User: The target is the Streptococcus arginine repressor: MRHSNADKDQRQALIRALIQGQPVRGQKEIRDYLEAQGILATQATVSRDLKEMGVLKGPDAAYQFQASAKKSPILELAVQNQMISLRVVPGQALLLKREIWARFSKDLFSILSDDDTVLLILKKGVEPSLLKHSLEKW

The starting minibinder is: SSPEFQLAVRIFRRQLARKFERWLRTGTEHARRRYLLYQAYAARVMLYLLGEPGDEDAPDPDPDLDAD

Folding the sequences together gives this model.
């Protein structure tokens, strides 16, 4: 690899370690940490590093890796009678089915899946709204 | 019938076709058993959805039956 790439790899590894070790809410903390490690980086350089690393500010204004933010595979949800249908990111339906069954098996008569679809069949007397609410927050 | 009932029928038809084709292609007892087990499972769910009299106990929903 080129010398400059090795330096970038080292800098980004230090930024990662800092963010993973404590809440970081500003670039000044990052630049101060790098400087303490013997690395001078401009605000623009740190900003590009954060973008390349997929780092964003979370709800608490602290930096978080985008890959650590869990994203629901549910694209659409419909309720009719004692059934809830889910349209799902293609290829993720079987895993979603298994996760839903693990949480809600007491409420379900059965659960079906196909490539991009999960269908929940609720037991008689089970109120769909609670499962619907949980699925909307998935 | 309802859109969700029609969806269940479509899922069953696709899954049965895939399992039957795998049985034809491989000729194995494992594939034959998966096809027959899914067929029995689908029948039990359809009876429940139609409100037919039957065993009130839930079927054993082996989540691996939907996997290929």
């Amino acid at each position: 690899m080129r010398h400059s790439n090795a330096d970038k790899d080292q800098r980004q590894a230090l930024i990662r370690a800092l963010i993973q070790g404590q809440p970081v809410r500003g670039q000044k903390e990052i630049r101060d940490y790098l400087e303490a490690q013997g690395i001078l980086a401009t605000q623009a350089t740190v900003s590009r590093d954060l973008k390349e690393m997929g780092v964003l500010k979370g709800p608490d204004a602290a930096y978080q890796f985008q890959a650590s933010a869990k994203k629901s595979p549910i694209l659409e949800l419909a309720v009719q009678n004692q059934m809830i249908s889910l349209r799902v990111v293609p290829g993720q339906a079987l895993l979603l089915k298994r996760e839903i069954w693990a949480r809600f098996s007491k409420d379900l008569f059965s659960i079906l899946s196909d490539d991009d679809t999960v269908l929940l069949i609720l037991k008689k007397g089970v109120e769909p709204s609670l499962l619907k609410h949980s699925l909307e927050k998935w | 019938s309802s859109p969700e009932f029609q969806l269940a029928v479509r899922i069953f038809r696709r899954q049965l076709a895939r399992k039957f084709e795998r049985w034809l292609r491989t000729g194995t007892e494992h594939a034959r058993r998966r096809y027959l087990l899914y067929q029995a499972y689908a029948a039990r769910v359809m009876l429940y959805l139609l409100g037919e009299p039957g065993d009130e106990d839930a079927p054993d929903p082996d989540p691996d039956l939907d996997a290929d």

Every effect on binding discussed here, like every structure, is predicted by computation rather than measured.

What do E4L and G54V do? The binder's E4, in helix 1, rests against the target's Q80 and M83, while G54, in a loop, has no lasting contact.

Advisor: Predicted binding is improved, and this mutant becomes the working design. L4 keeps both partners, reaches the target's S85 and hydrogen bonds to Q80 through its own backbone. V54 and the binder's E56 settle against the target's F109. Added nonpolar contact probably helps, though either mutation could be responsible.

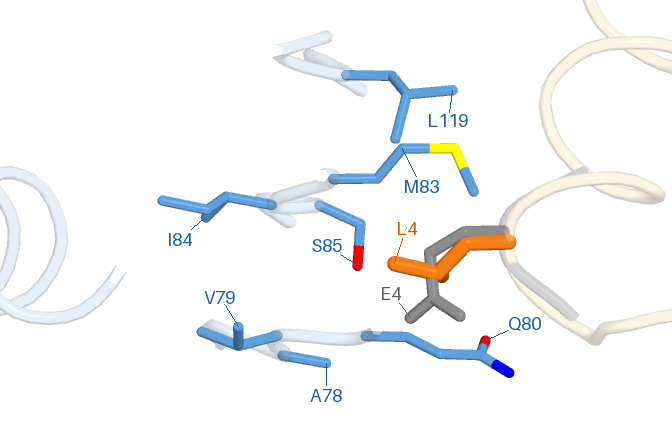
E4L near the target's Q80, M83 and S85, with the old side chain gray, the new one orange and target residues blue. Throughout, dashed lines are the polar contacts of just the one model drawn; the description keeps to bonds found in a majority of the models.

User: What about Q15H? Q15, in helix 1, hydrogen bonds to the backbone of the target's S113.

Advisor: It is predicted to be tolerated, without gain, so Q15 stays. Histidine makes the same bond, which may explain the tie.

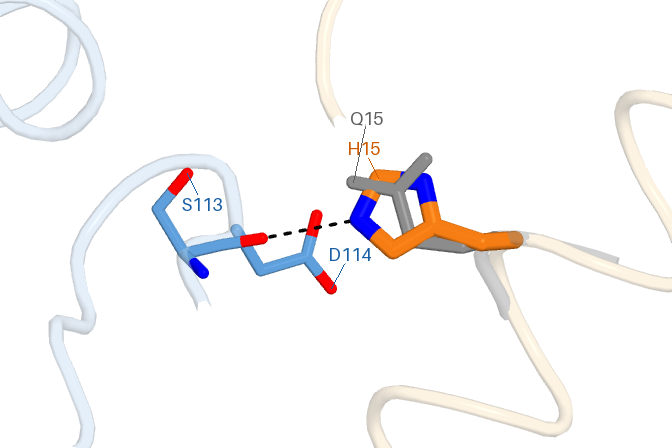
Q15H beside the target's S113 and D114.

User: And L4S, D60F and D66K? L4 touches the target's Q80, M83 and S85. In the binder's loop, D60 lies against the target's W101, and D66 bonds with its K97 and S113.

Advisor: Predicted binding is unchanged, and the working design stands. S4 gives up S85 but adds a hydrogen bond to Q80. F60 has no stable partner, and K66 only grazes the target's R98. The binder's D62 now forms a salt bridge with K97, perhaps compensating.

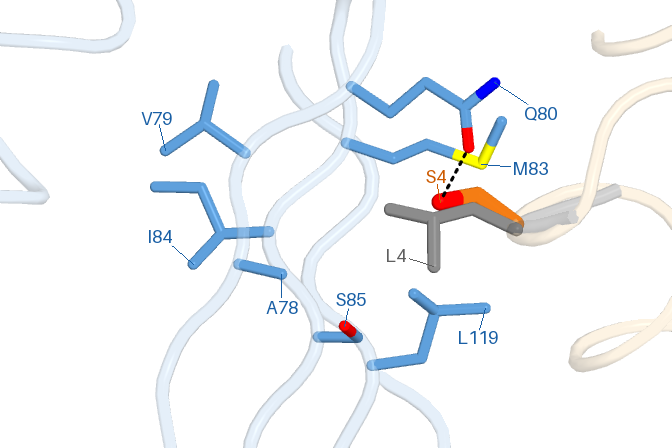
L4S with the target's Q80, M83 and S85.

User: How do F5I, F12M and F20R fare, all in helix 1? F5 brushes the target's M83, F12 leans on its L112, and F20 has no regular contact.

Advisor: Together they are expected to help, and all are carried forward. The new residues have much the same contacts as the old. Elsewhere, the binder's S2, I11 and R14 gain contacts with the target's Q80, S113 and D114 respectively, while the loop loses salt bridges. Helix 1 may sit better, but no single mutation can be credited.

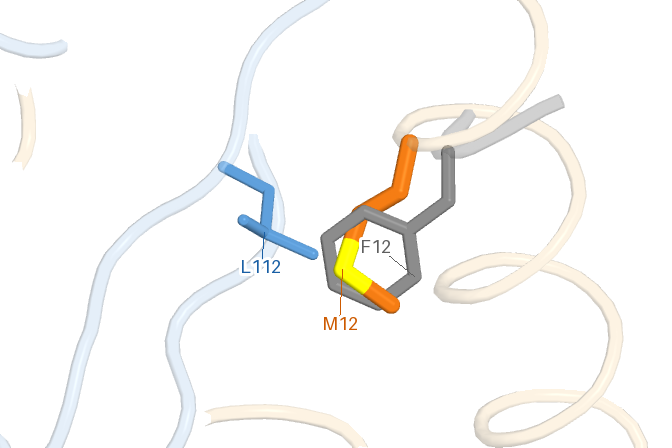
F12M next to the target's L112.

User: What happens with L7V, I11H and E56Y? In helix 1, L7 meets the target's T117 and L119, and I11 its L112, S113, D114 and L119. The loop's E56 lies along the target's F109, K123 and K124, hydrogen bonding to the K124 backbone.

Advisor: Predicted affinity decreases sharply, and the mutant is dropped. V7 hardly reaches L119, H11 keeps only L112 and S113, and Y56 only F109. A shorter residue at 7 and a polar one at 11 probably loosen the hydrophobic packing, and the lost backbone bond may add to the cost.

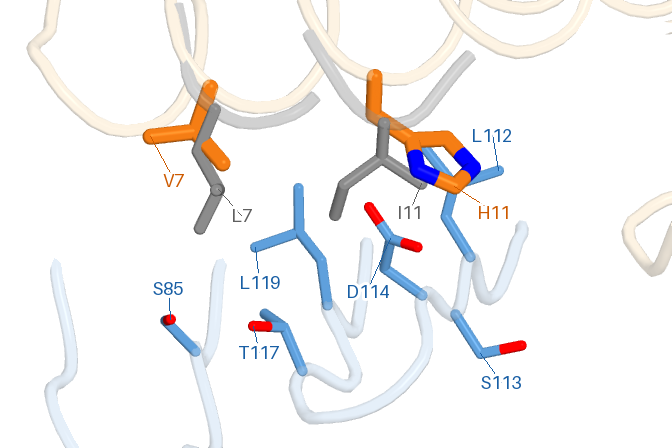
I11H and L7V among the target's L112, S113, T117 and L119.

User: What if those same contacts of I11 and E56 are tested with I11P and E56A?

Advisor: This is a far poorer predicted binder and is set aside. P11 touches only the target's L112, A56 only its F109, and the binder's L7 loses the target's L119. Proline lacks the amide hydrogen a helix uses, so it may distort helix 1, while alanine lacks glutamate's reach.

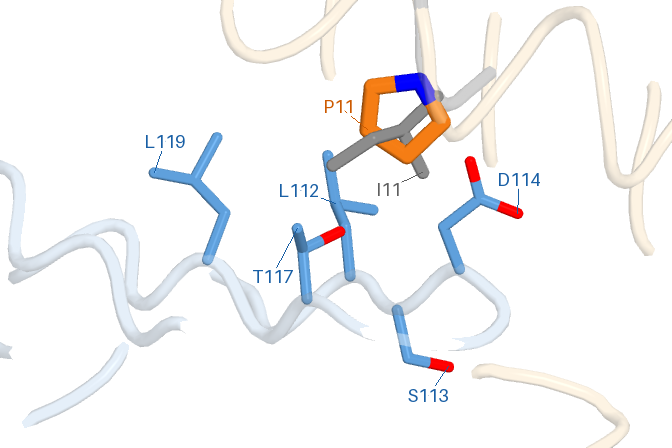
I11P facing the target's L112, S113, D114 and L119.

User: And E56W alone, replacing the glutamate that spans the target's F109, K123 and K124?

Advisor: It is predicted to be damaging, so E56 remains. Tryptophan retains just F109, and the binder's D57 loses its salt bridge to K123. This suggests that a flexible acid suits these lysines better than a bulky ring does.

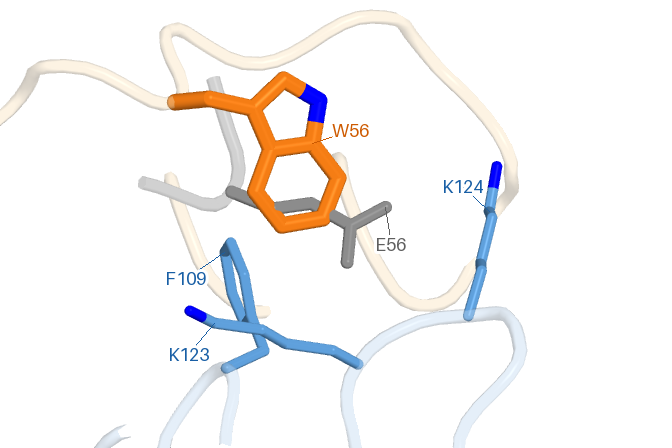
E56W by the target's F109, K123 and K124.

User: Does S2L matter? S2, just ahead of helix 1, hydrogen bonds to the target's Q80.

Advisor: Predicted affinity stays about level, and the working design keeps serine. Leucine makes no lasting contact, so that bond seems to contribute little.

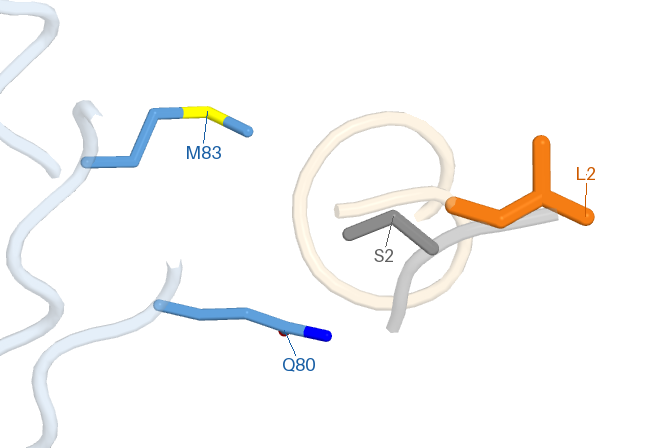
S2L near the target's Q80 and M83.

User: What about R18K? R18, in helix 1, forms salt bridges with the target's D114 and D115.

Advisor: The swap leaves predicted binding unchanged and is not adopted. Lysine pairs with the same aspartates, so positive charge appears sufficient here.

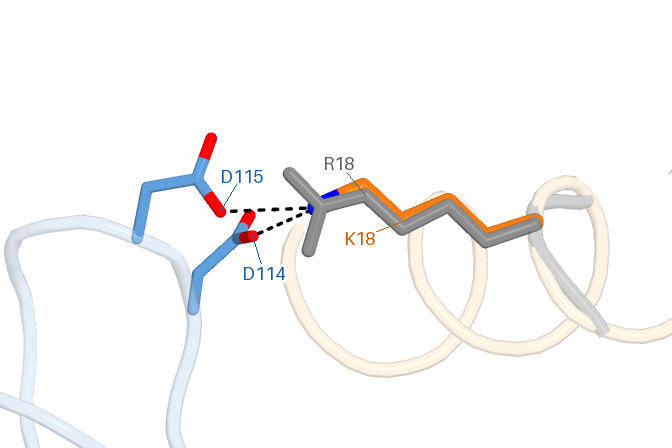
R18K opposite the target's D114 and D115.

User: And V45E? V45, in helix 2, sits at the fringe of the target's F109, S110 and I121.

Advisor: That is expected to hurt, so valine stays. E45 contacts the target's F109 and L112 and hydrogen bonds to S110, but the binder's Y41 loses its own bond to S110. Burying a charge among nonpolar side chains probably costs more than the new contacts return.

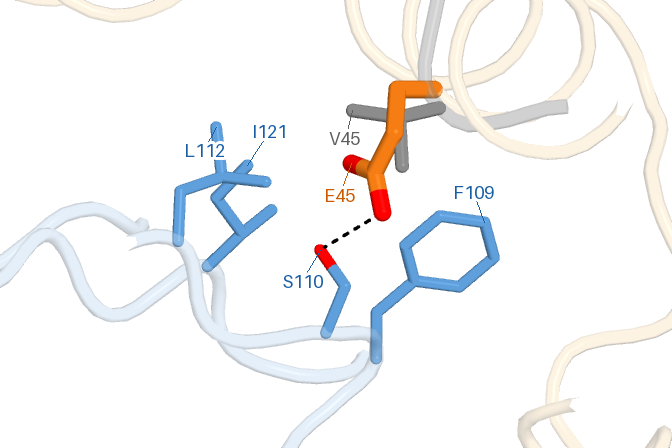
V45E amid the target's F109, S110, L112 and I121.

User: How about L49M? L49, in helix 2, rests on the target's I121.

Advisor: Methionine is predicted to be tolerated, though it is not kept. It also rests on I121, presumably serving as an equivalent hydrophobic group.

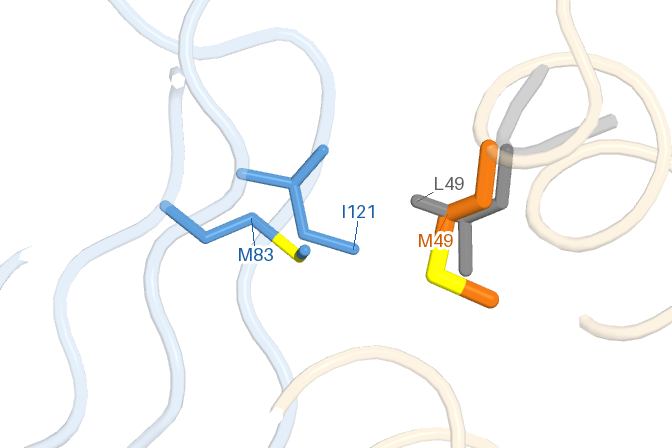
L49M with the target's M83 and I121.

User: What do P3H and I11R do? P3, at the start of helix 1, skims the target's Q80, and I11 covers its L112, S113, D114 and L119.

Advisor: Predicted binding is greatly reduced, and neither is retained. H3 still skims Q80. R11 hydrogen bonds to the target's T117 but leaves both leucines, and the binder's L7, Q15 and R18 lose contacts too. A charge on this hydrophobic patch is the likelier cause, although it is not tested alone.

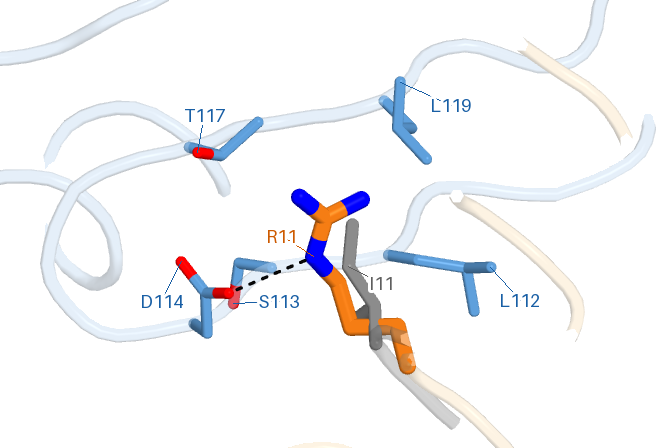
I11R among the target's L112, D114, T117 and L119.

User: And Y41K? Y41, in helix 2, touches the target's S110 and L112, and hydrogen bonds to S110 and the I111 backbone.

Advisor: Predicted affinity increases, and K41 joins the working design. Lysine preserves those hydrogen bonds and the L112 contact, despite lying near the target's similarly charged K97. The binder's R44 gains a bond to the target's F109 backbone, and the binder's D60 one to S110. The slimmer side chain may let these neighbours approach.

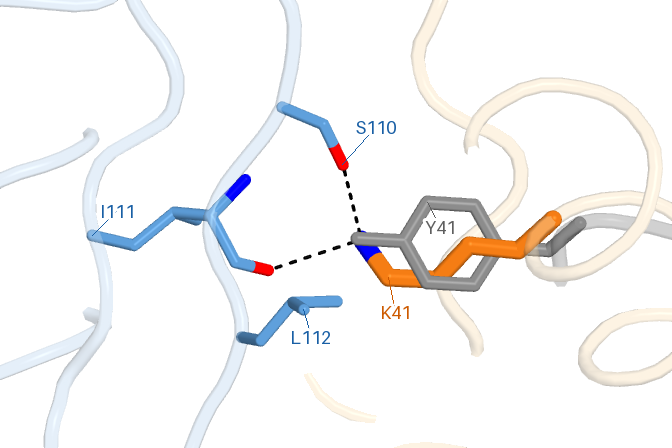
Y41K alongside the target's S110, I111 and L112.

User: What about I11Q, R44M and D60L? I11 now meets the target's L112, S113, D114 and T117. R44, in helix 2, lies on the target's F109 and bonds to its backbone, while D60 touches the target's W101 and bonds to S110.

Advisor: The combination is a poorer predicted binder and is discarded. Q11 keeps only D114, M44 scarcely reaches F109, and L60 shifts onto F109. Putting a polar group on a nonpolar patch while removing hydrogen bonds elsewhere plausibly explains it, but the effects cannot be separated.

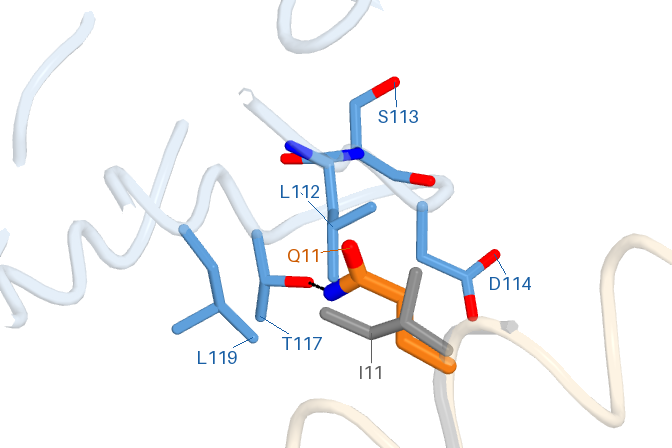
I11Q near the target's L112, S113, D114 and T117.

User: And I11H, Q15S and R44V? I11 and R44 start from those same contacts, and Q15 bonds to the target's S113 backbone.

Advisor: They are predicted to be severely damaging, so the working design holds. H11 keeps most partners and bonds to the S113 backbone, but S15 loses contact, and V44 touches the target's F109 without a hydrogen bond. The shortened side chains may compound the loss of a nonpolar residue at 11.

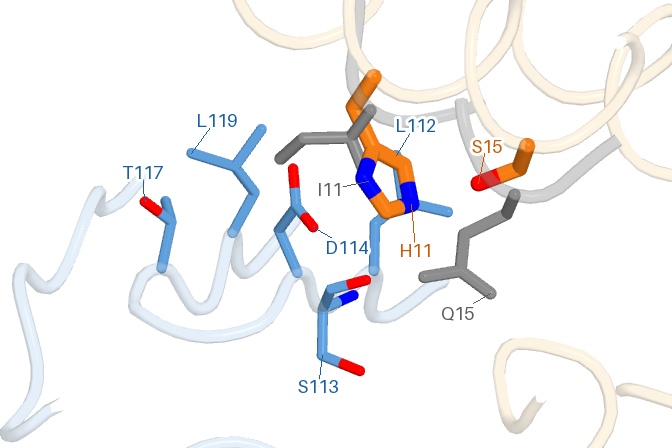
I11H and Q15S beside the target's L112, S113 and D114.

User: How do I5F and L47A fare? I5 grazes the target's M83, and L47, in helix 2, has no consistent partner.

Advisor: Predicted binding is essentially unchanged, and neither is taken up. F5 also grazes M83 and A47 stays clear of the target, so both positions look peripheral.

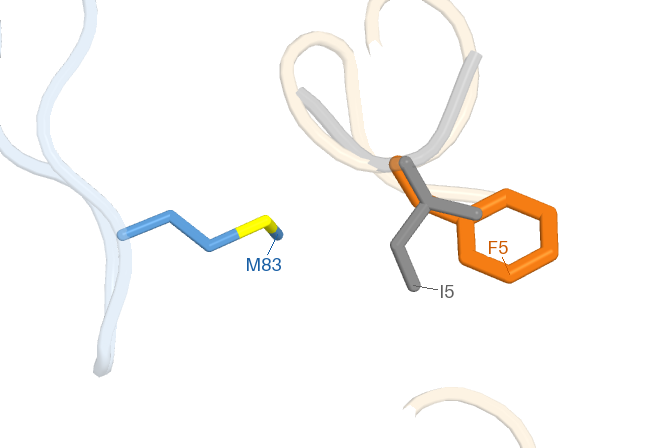
I5F next to the target's M83.

User: What of E56D and L65E, both in the loop? E56 spans the target's F109, K123 and K124, and L65 nestles against its K97, W101 and I111.

Advisor: These are expected to hurt and are left out. D56 loses the K124 backbone bond and only brushes F109 and K123, while E65 merely skims the target's R98. Aspartate may be too short despite its charge, and glutamate seems ill suited to leucine's largely nonpolar site.

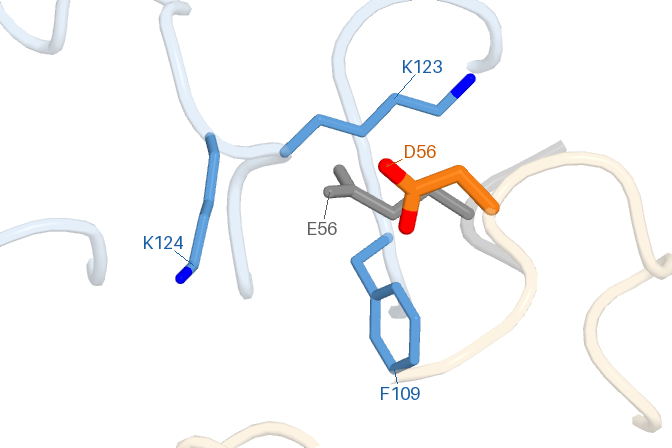
E56D with the target's F109, K123 and K124.

User: And S2L, L4G and D62W? S2 now lightly touches the target's Q80 and M83, L4 sits against those and S85, and the loop's D62 forms a salt bridge with the target's K97.

Advisor: Predicted affinity decreases, so the mutant is not kept. L2 and W62 find no stable partners, and G4 offers only a backbone bond to Q80. Since S2L alone appears neutral, the lost packing at 4 or the lost salt bridge is the likelier cause.

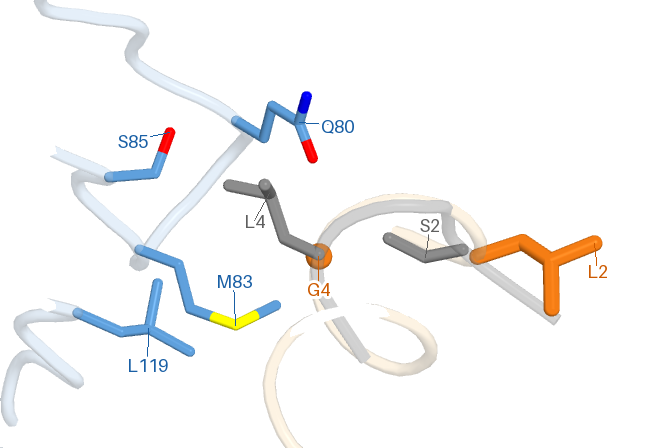
L4G and S2L by the target's Q80, M83 and S85.

User: What happens with R44L and Y48I in helix 2? R44 holds the target's F109. Y48 lies against the target's F109, I121 and K124 and hydrogen bonds to the L122 and K124 backbone.

Advisor: Predicted binding is reduced, and the working design is retained. L44 hardly meets F109, and I48 contacts nothing but F109. Neither side chain can hydrogen bond, so hydrophobic character alone appears insufficient for this pair.

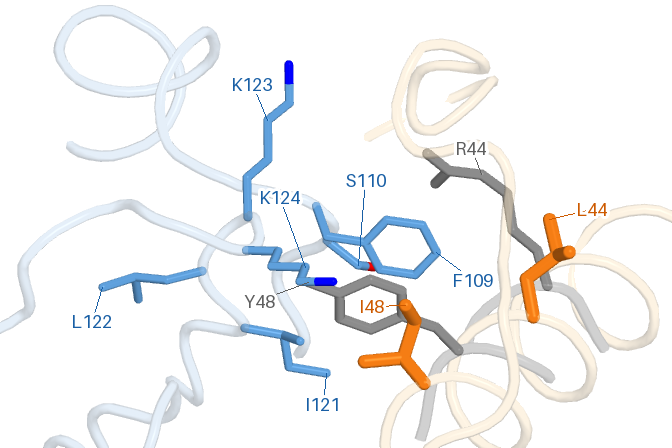
Y48I and R44L against the target's F109, I121, L122 and K124.

User: Which design is best overall, and what does this target want?

Advisor: The working design, carrying E4L, F5I, F12M, F20R, Y41K and G54V, is a far better predicted binder than the start, with a confidently modelled interface: SSPLIQLAVRIMRRQLARKRERWLRTGTEHARRRYLLYQAKAARVMLYLLGEPVDEDAPDPDPDLDAD

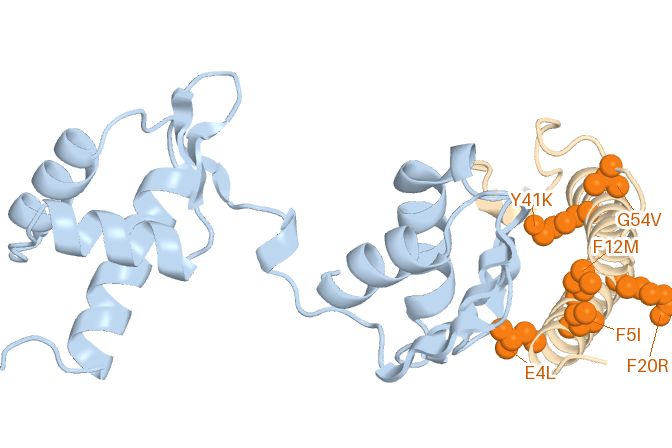
The final complex, with the target pale blue, the binder pale orange and side chains that differ from the start as orange spheres.

In helix 1, the predictions favor nonpolar L4, L7, I11 and M12 across the target's strands around M83, L112 and L119. Every mutant replacing I11 is a poorer predicted binder, though each carries other mutations. Alongside them, position 15 suits a side chain that reaches the target's S113 backbone, and positive charges at 14 and 18 match its D114 and D115.

In helix 2, they favor long hydrogen-bonding side chains: K41, R44 and Y48 engage the target's backbone at I111, F109, L122 and K124. In the loop, V54 covers the target's F109 and L65 its W101 and I111, while E56, D57 and D62 meet its lysines.

The predictions argue against polar residues or proline at 11, an acid at 45, and shorter or aromatic replacements for E56. Less certainly, they disfavor glycine at 4, an acid at 65 and purely nonpolar residues at 44 and 48. Positions 2, 5 and 47 appear to leave room for variation.